Researcher: A glutamate sits on a helix of our target, an acyltransferase from Sulfurospirillum, among alanines, a serine and a leucine. A nanobody faces that helix.

Target: MKIVRITKNDLPKLSTLFTEFIGTKSNLGKMSSSLDSIMANPNYSVLGAKIEDDLIGSAMGIICFDLVGECQSFMVIENVVVATHARSKGVGRALMSALEAEALKANCRYIMLVSSISRVDAHEFYKSLGYETDGFKGFKKYMV

Starting nanobody: EVQLVESGGGLVQAGGSLRLSCVASGIDVEYSLLAWYRQPPGNERDWVATIILDYTKYADSVKGRFTVSRDNAKNTLYLQMNSLEPEDTATYYCWDHQRKIWGQGTLVTVSS

Predicted starting complex, target first:
Amino acid sequence: MKIVRITKNDLPKLSTLFTEFIGTKSNLGKMSSSLDSIMANPNYSVLGAKIEDDLIGSAMGIICFDLVGECQSFMVIENVVVATHARSKGVGRALMSALEAEALKANCRYIMLVSSISRVDAHEFYKSLGYETDGFKGFKKYMV
Amino acid sequence: EVQLVESGGGLVQAGGSLRLSCVASGIDVEYSLLAWYRQPPGNERDWVATIILDYTKYADSVKGRFTVSRDNAKNTLYLQMNSLEPEDTATYYCWDHQRKIWGQGTLVTVSS
């Protein structure tokens, strides 16, 4: 299994993964344009997990600047998806480890993510990686 | 159950070398955020080195002398310590950051 940066050639398979996990069909043309913006920004890390050129998972990390204390950056993780047929093979752990390596390289103070309260399986996964489940509340407001 | 077992400590003369091992069970070292710490006699534990995947980071006091590595087949973390100084005398611990678990430690004594 290899962890790579997502390229435009990966977008059709990535769209399939987003539909499987998130349930939303992705617009491939808009995905391509969005990836151009992402690739122009060094604070974005969009990673894919591949076995024999098959894209079986993806995760995104965004390094955010901060003005608190020593002004250390922090990372936000979004869009962690693993193909159903590739679950229990350590794919999610490998993706998260690669993002954590990026965070450590950037001297990030912490990593944060938000998971839907109904996603109990994902919560146990993140807990197994040392993410705290208590002591914080997430607030999400849809703008549309 | 998760366990970390350090070994390879001992008495060594200044300028010498040692390689410490941390054998892990119940975890996969390949994808784990692992570290070495040391506790000098009568002092707090100090960070020495961190490894995750291919990325390593070192405390300034050990840069260029110590190398952290792992063997995924043996599920083992290593610390190669070269050019040892008396100030390196400490109990060395491996640390699993994700599960917040320490090993039992291995003592390194560096004589003048």
């Amino acid at each position: 299994m290899k962890i790579v940066r997502i390229t435009k050639n990966d977008l059709p398979k990535l769209s399939t993964l987003f539909t499987e996990f998130i349930g939303t069909k992705s617009n491939l043309g808009k995905m391509s344009s969005s990836l151009d913006s992402i690739m122009a920004n060094p604070n974005y890390s969009v990673l894919g997990a591949k076995i024999e050129d098959d894209l079986i998972g993806s995760a995104m990390g965004i390094i955010c600047f901060d003005l608190v204390g020593e002004c250390q950056s922090f990372m936000v993780i979004e869009n962690v998806v693993v193909a159903t047929h590739a679950r229990s093979k350590g794919v999610g752990r490998a993706l998260m480890s690669a993002l954590e390596a990026e965070a450590l390289k950037a001297n990030c103070r912490y990593i944060m993510l938000v998971s839907s309260i109904s996603r109990v399986d994902a919560h146990e996964f993140y807990k197994s990686l040392g993410y705290e489940t208590d002591g914080f509340k997430g607030f999400k407001k849809y703008m549309v | 159950e998760v366990q970390l077992v350090e070994s390879g400590g001992g008495l060594v003369q200044a300028g010498g070398s040692l390689r410490l091992s941390c054998v892990a069970s119940g975890i996969d070292v390949e994808y784990s955020l692992l570290a070495w710490y040391r506790q000098p006699p009568g002092n707090e534990r100090d960070w020495v080195a961190t490894i995750i995947l291919d990325y390593t980071k070192y405390a300034d006091s050990v840069k260029g002398r110590f190398t952290v590595s792992r063997d995924n087949a043996k599920n083992t973390l290593y610390l190669q310590m070269n050019s040892l100084e008396p100030e390196d005398t400490a109990t060395y611990y491996c640390w699993d950051h994700q599960r917040k678990i320490w090993g039992q430690g291995t003592l390194v004594t560096v004589s003048s």

Modeller: Numbering is sequential along each chain, not by an antibody scheme. All structures and binding outcomes here are computed, with no experiment behind them.

Researcher: Binder Leu53 in CDR2 touches target Ser97 and Ala98. Binder Gln98 in CDR3 hydrogen-bonds to that glutamate, Glu100, and touches target Leu129. Explain what L53A with Q98N does to binding.

Modeller: It enhances predicted binding, so this mutant becomes the working design. Ala53 keeps only target Ser97, while Asn98 trades Glu100 for contact with Gly130. Binder Tyr31 loses its backbone hydrogen bond to Ser97. These contacts don't explain the gain.

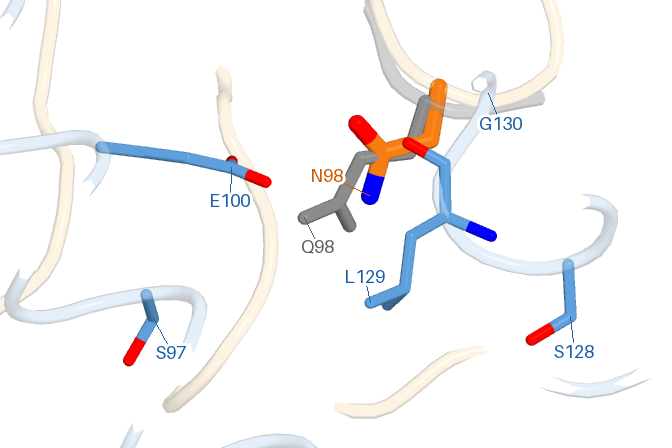
Q98N near target Glu100, Leu129 and Gly130, with the old side chain gray, the new one orange and target residues blue. Only one of the repeated predictions is pictured each time, with dashes for its possible hydrogen bonds; the discussion ignores those that don't recur across predictions.

Researcher: Binder Tyr31 in CDR1 lies against target Arg93, Ala94 and Ser97, Ala53 against Ser97, and Asn98 against Leu129 and Gly130. Do Y31F, A53F and N98W improve binding?

Modeller: No, predicted binding is far worse. No reliable complex emerges, so I can't single out a change.

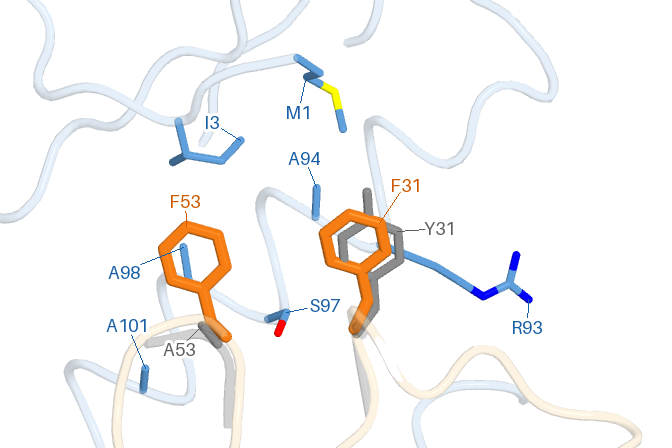
Y31F and A53F near target Arg93, Ala94, Ser97 and Ala98.

Researcher: Binder Ile52 covers target Ser97, Glu100 and Ala101. Does I52V, with N98W beside target Leu129, improve recognition?

Modeller: No, predicted recognition worsens sharply, again without a dependable pose. Both failed mutants contain Trp98, but neither isolates it.

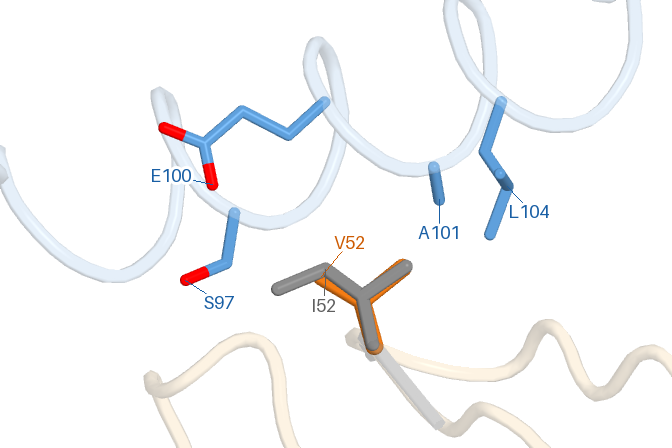
I52V near target Ser97, Glu100 and Ala101.

Researcher: Explain what I52V does with A53F, where the alanine touches only target Ser97.

Modeller: The pair enhances predicted binding and is carried forward. Val52 keeps isoleucine's contacts, Phe53 spreads over target Ile3, Ser97 and Ala98, and binder Lys57 gains target Leu104. The ring plausibly buries more nonpolar surface, though the changes share the credit.

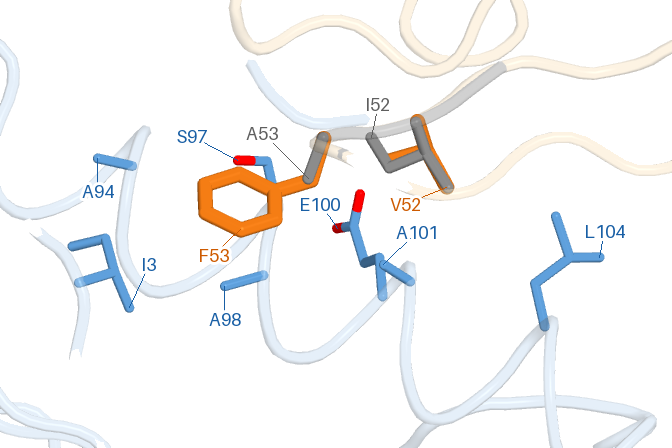
I52V and A53F near target Ile3, Ser97, Ala98 and Ala101.

Researcher: Binder His97 has no steady contact, and Asn98 now touches just target Leu129. Do H97K and N98W improve binding?

Modeller: No, they make predicted binding worse. Lys97 finds no steady partner. Trp98 reaches target Arg93, Ser97, Glu100 and Leu129, hydrogen-bonding to Glu100, and binder Asp54 forms a salt bridge with target Lys105. But binder Thr50 and Lys57 leave Leu104, and Val52 leaves Glu100. CDR3's gain may come at CDR2's expense.

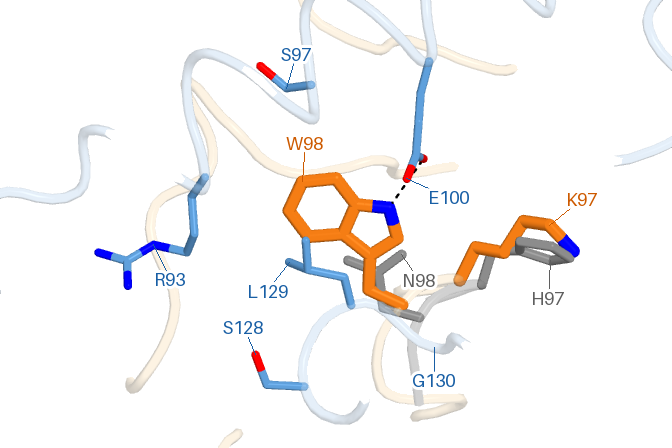
N98W and H97K near target Arg93, Glu100 and Leu129.

Researcher: Binder Arg99 hydrogen-bonds to target Ser128's backbone but lies near the like-charged Arg93. Does R99N improve recognition, alongside Y31F by target Ala94 and N98W by Leu129?

Modeller: No, modelled recognition worsens. Asn99 only grazes Ser128, and Phe31 contacts target Met1 and Ala94, giving up Arg93 and Ser97. The Trp98 contacts and salt bridge recur, as do the losses at Leu104, which may outweigh any relief from repulsion.

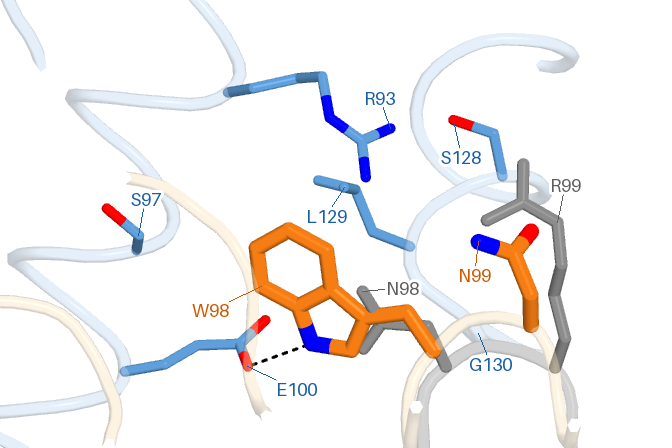
N98W and R99N near target Arg93, Glu100 and Ser128.

Researcher: Binder Val52 covers target Ser97, Glu100 and Ala101, and Tyr55 covers Ala101, Leu104 and Lys105. Explain what V52R with Y55V does.

Modeller: It greatly impairs predicted binding, leaving no credible pose. Arginine may be too large for this close approach to the helix, and losing the ring could also matter.

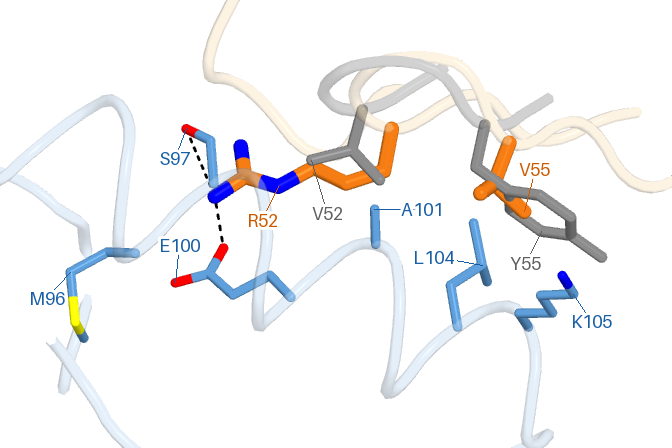
V52R and Y55V near target Glu100, Ala101, Leu104 and Lys105.

Researcher: Binder Leu33 just brushes target Glu100, and Asn98 still rests on Leu129. Do L33Q and N98W improve binding?

Modeller: No, predicted binding is much worse. Gln33 also only brushes Glu100. Trp98 contacts target Ser97 and Leu129, hydrogen-bonds to Glu100 and pairs backbones with Gly130, while binder Lys57 loses Leu104. That hardly explains so large a drop.

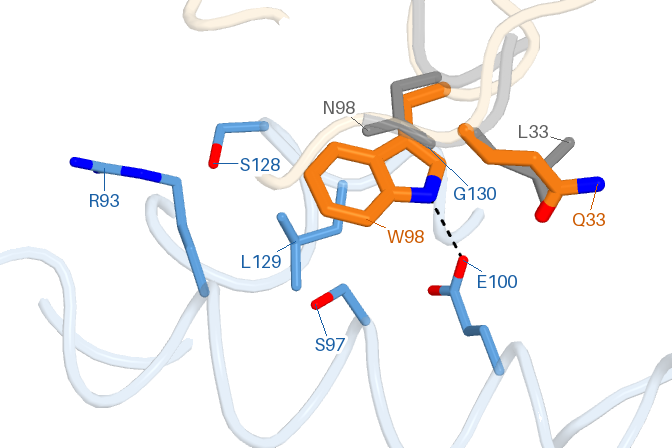
N98W and L33Q near target Ser97, Glu100 and Gly130.

Researcher: Binder Val29 in CDR1 has no steady target contact. Does adding V29L to L33Q and N98W improve recognition over the working design?

Modeller: Yes, predicted recognition improves, and all three are kept. Trp98 adds target Arg93 to the previous mutant's contacts, and binder Tyr31 and Phe53 gain backbone hydrogen bonds to target Ser97. Only V29L separates the two mutants. Leu29 has no steady contact either, so I infer that it helps position the loops.

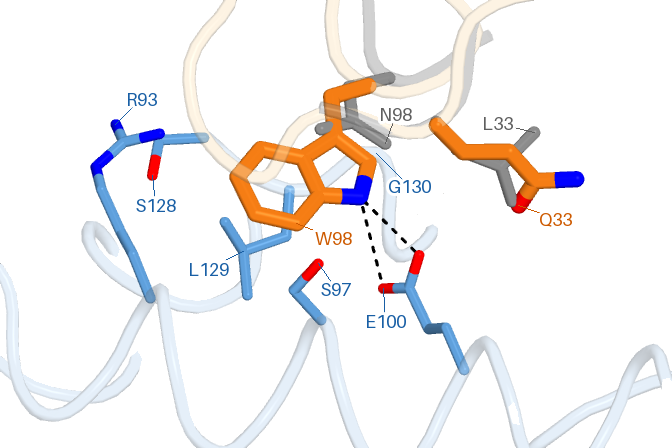
N98W and L33Q near target Arg93, Glu100 and Gly130.

Researcher: Binder Val52 still meets target Ser97, Glu100 and Ala101, and Arg99 is near Arg93. Explain what V52D with R99H does.

Modeller: It severely impairs computed binding, with no trustworthy pose. Burying aspartate beside Glu100 is probably costly, though the histidine may contribute.

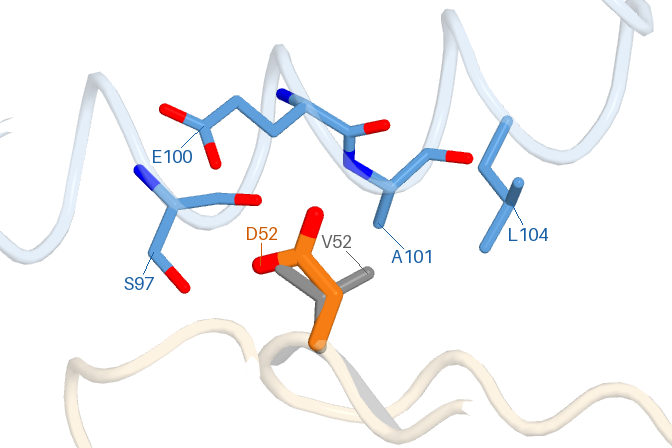
V52D, laid onto the earlier design's pose, near target Ser97, Glu100 and Ala101.

Researcher: Binder Tyr31 covers target Arg93, Ala94 and Ser97, and Trp98 spans Arg93 to Gly130. Do Y31F and W98Y improve binding?

Modeller: No, predicted binding falls steeply. Phe31 gains target Met1 but loses Ser97. Tyr98 keeps Leu129 and the Glu100 hydrogen bond, yet loses Arg93, Ser97 and Gly130. One ring apparently can't bridge what the indole does.

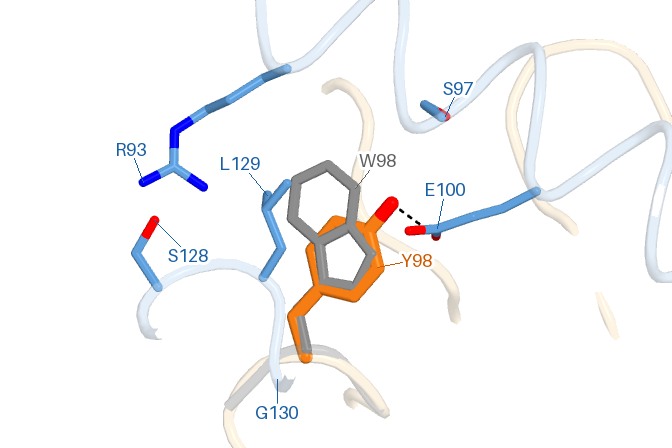
W98Y near target Arg93, Glu100, Leu129 and Gly130.

Researcher: Binder Val52, Phe53 and Tyr55 line the target helix from Ser97 to Lys105, with Phe53 also on Ile3. Do V52F, F53L and Y55W improve recognition?

Modeller: No, modelled recognition is far worse, with no convincing complex. Phe52 may crowd the helix, but the three effects can't be separated.

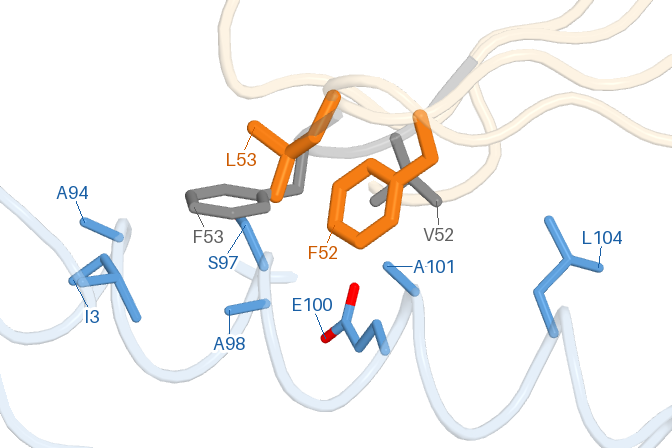
V52F and F53L near target Ile3, Ser97 and Ala101.

Researcher: Back to binder Tyr31 by target Ala94, and Trp98 with its bonds to Glu100 and Gly130. Explain what Y31F with W98Q does.

Modeller: It strongly impairs predicted binding. Phe31 keeps tyrosine's contacts, but Gln98 holds only target Leu129, and binder Lys57 loses Leu104. The missing indole is the likelier cause.

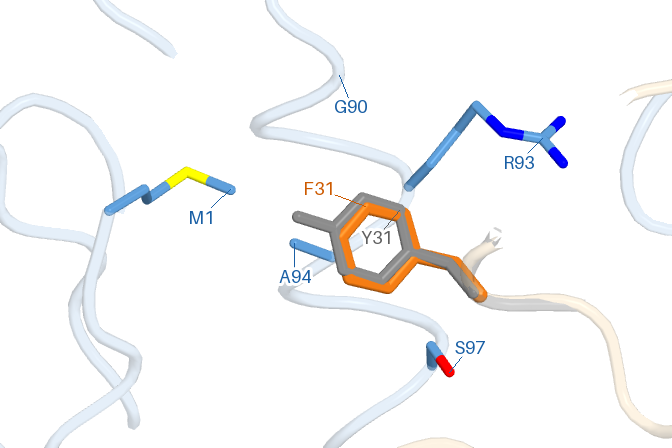
Y31F near target Arg93, Ala94 and Ser97.

Researcher: Binder Tyr55 rests on target Leu104 and Lys105. Does Y55E improve binding, together with Y31F by target Arg93 and Ala94?

Modeller: No, it makes predicted binding worse. Phe31 again keeps its contacts. Glu55 touches target Ala101, Leu104 and Lys105 without forming a salt bridge. Binder Val52 gains Leu104, and Lys57 hydrogen-bonds to that leucine's backbone. A carboxylate probably covers this greasy patch less well than a ring.

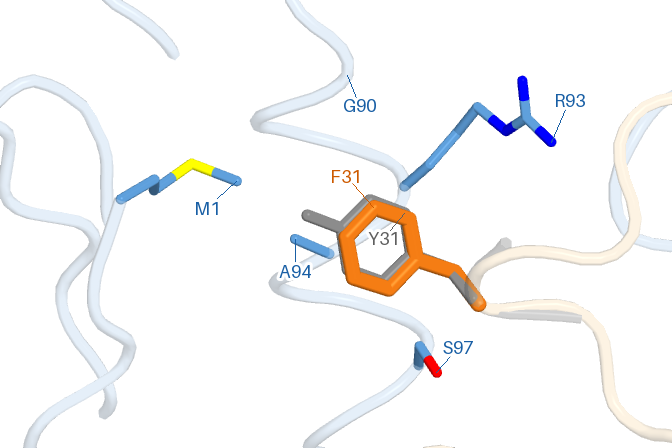
Y31F near target Met1, Arg93, Ala94 and Ser97.

Researcher: Binder Tyr31, Val52 and Phe53 all converge on target Ser97. Do Y31L, V52P and F53L improve recognition?

Modeller: No, predicted recognition deteriorates badly, and the pose is uncertain. Two rings disappear and proline may distort CDR2, so several causes are possible.

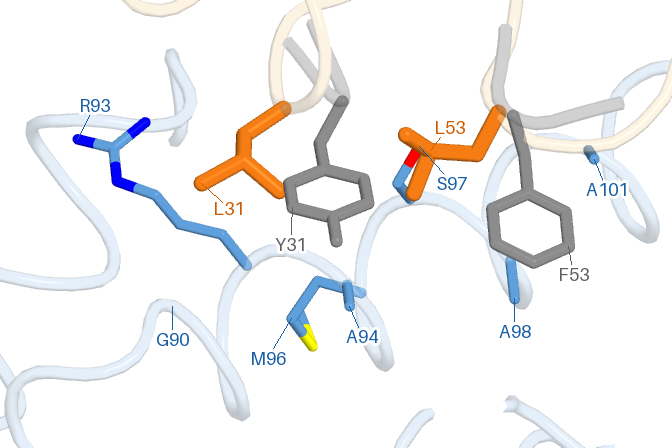
Y31L and F53L, laid onto the earlier design's pose, near target Ala94, Ser97 and Ala98.

Researcher: Binder Phe53 covers target Ile3, Ser97 and Ala98, Tyr55 covers Leu104 and Lys105, and Arg99 neighbours Arg93. Explain what F53Q, Y55D and R99S do.

Modeller: They greatly impair predicted binding. Gln53 hydrogen-bonds to target Ser97 and touches Ala101, Asp55 touches only Ala101, and Ser99 has no steady partner. Binder Val52 shifts from Ser97 to Leu104, and Lys57 loses its hydrogen bond to target Asn107. Binder Lys100 gains one to Gly130's backbone, but such polar contacts apparently can't replace the aromatic packing.

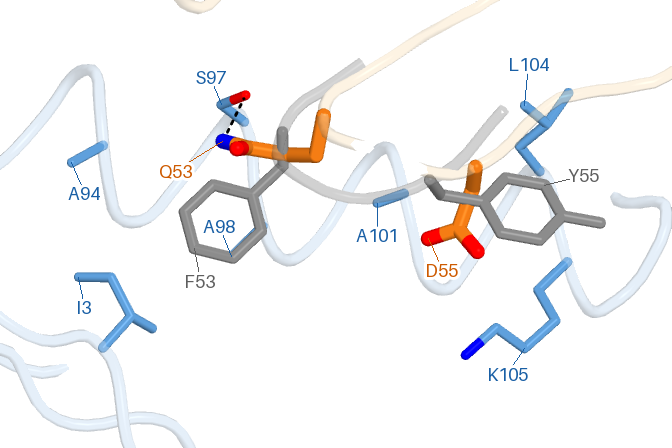
F53Q and Y55D near target Ile3, Ser97, Ala101 and Leu104.

Researcher: Binder Tyr31 and Val52 flank target Ser97, touching Ala94 and Ala101 respectively. Do Y31W and V52R improve binding?

Modeller: No, predicted binding is far worse, without a reliable pose. Both Arg52 mutants behave this way, which suggests crowding despite the attractive charge of Glu100.

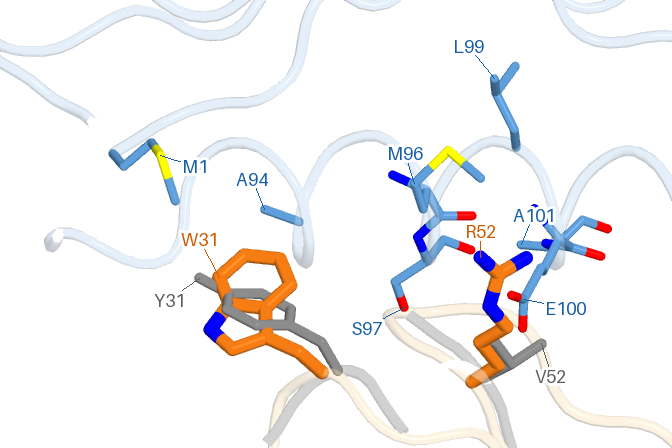
Y31W and V52R, laid onto the earlier design's pose, near target Ala94, Ser97 and Glu100.

Researcher: Which design comes out best overall?

Modeller: The one with V29L, L33Q, I52V, L53F and Q98W relative to the start. Its modelled interface is confident, and its predicted binding is far better than the original's.

Final nanobody: EVQLVESGGGLVQAGGSLRLSCVASGIDLEYSQLAWYRQPPGNERDWVATIVFDYTKYADSVKGRFTVSRDNAKNTLYLQMNSLEPEDTATYYCWDHWRKIWGQGTLVTVSS

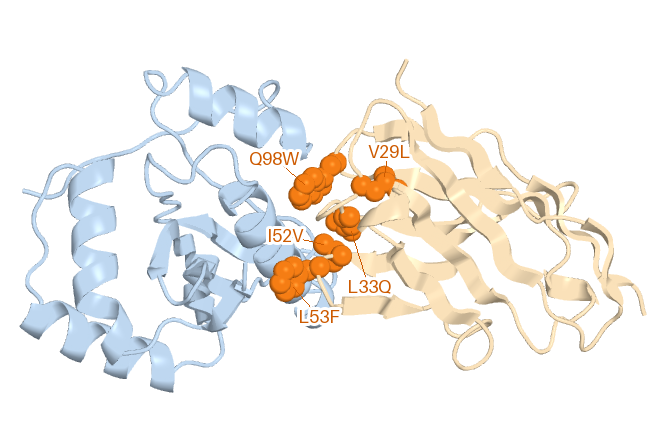
The whole final complex, with the target pale blue, the binder pale orange and side chains that differ from the start as orange spheres.

Researcher: What does this target want from a binder?

Modeller: The predictions favor nonpolar and aromatic cover along the helix, with backbone hydrogen bonds from binder residues 31 and 53 to target Ser97. In the binder, they favor Tyr31 over target Arg93 and Ala94, compact Val52 against Ala101, Phe53 over Ile3 and Ala98, and Tyr55 over Leu104 and Lys105. Binder Thr50 and Lys57 also cover Leu104, with Lys57 bonding to Asn107. Trp98 links target Glu100 to the Leu129 and Gly130 loop, but appears in an improved mutant only alongside binder Leu29 and Gln33.

They disfavor charge, an aromatic ring or proline at binder position 52, acids at 55, and smaller replacements for Trp98 once it is seated. No mutant replacing Tyr31 or Arg99 improves. All these changes come in combinations, so each preference is an inference.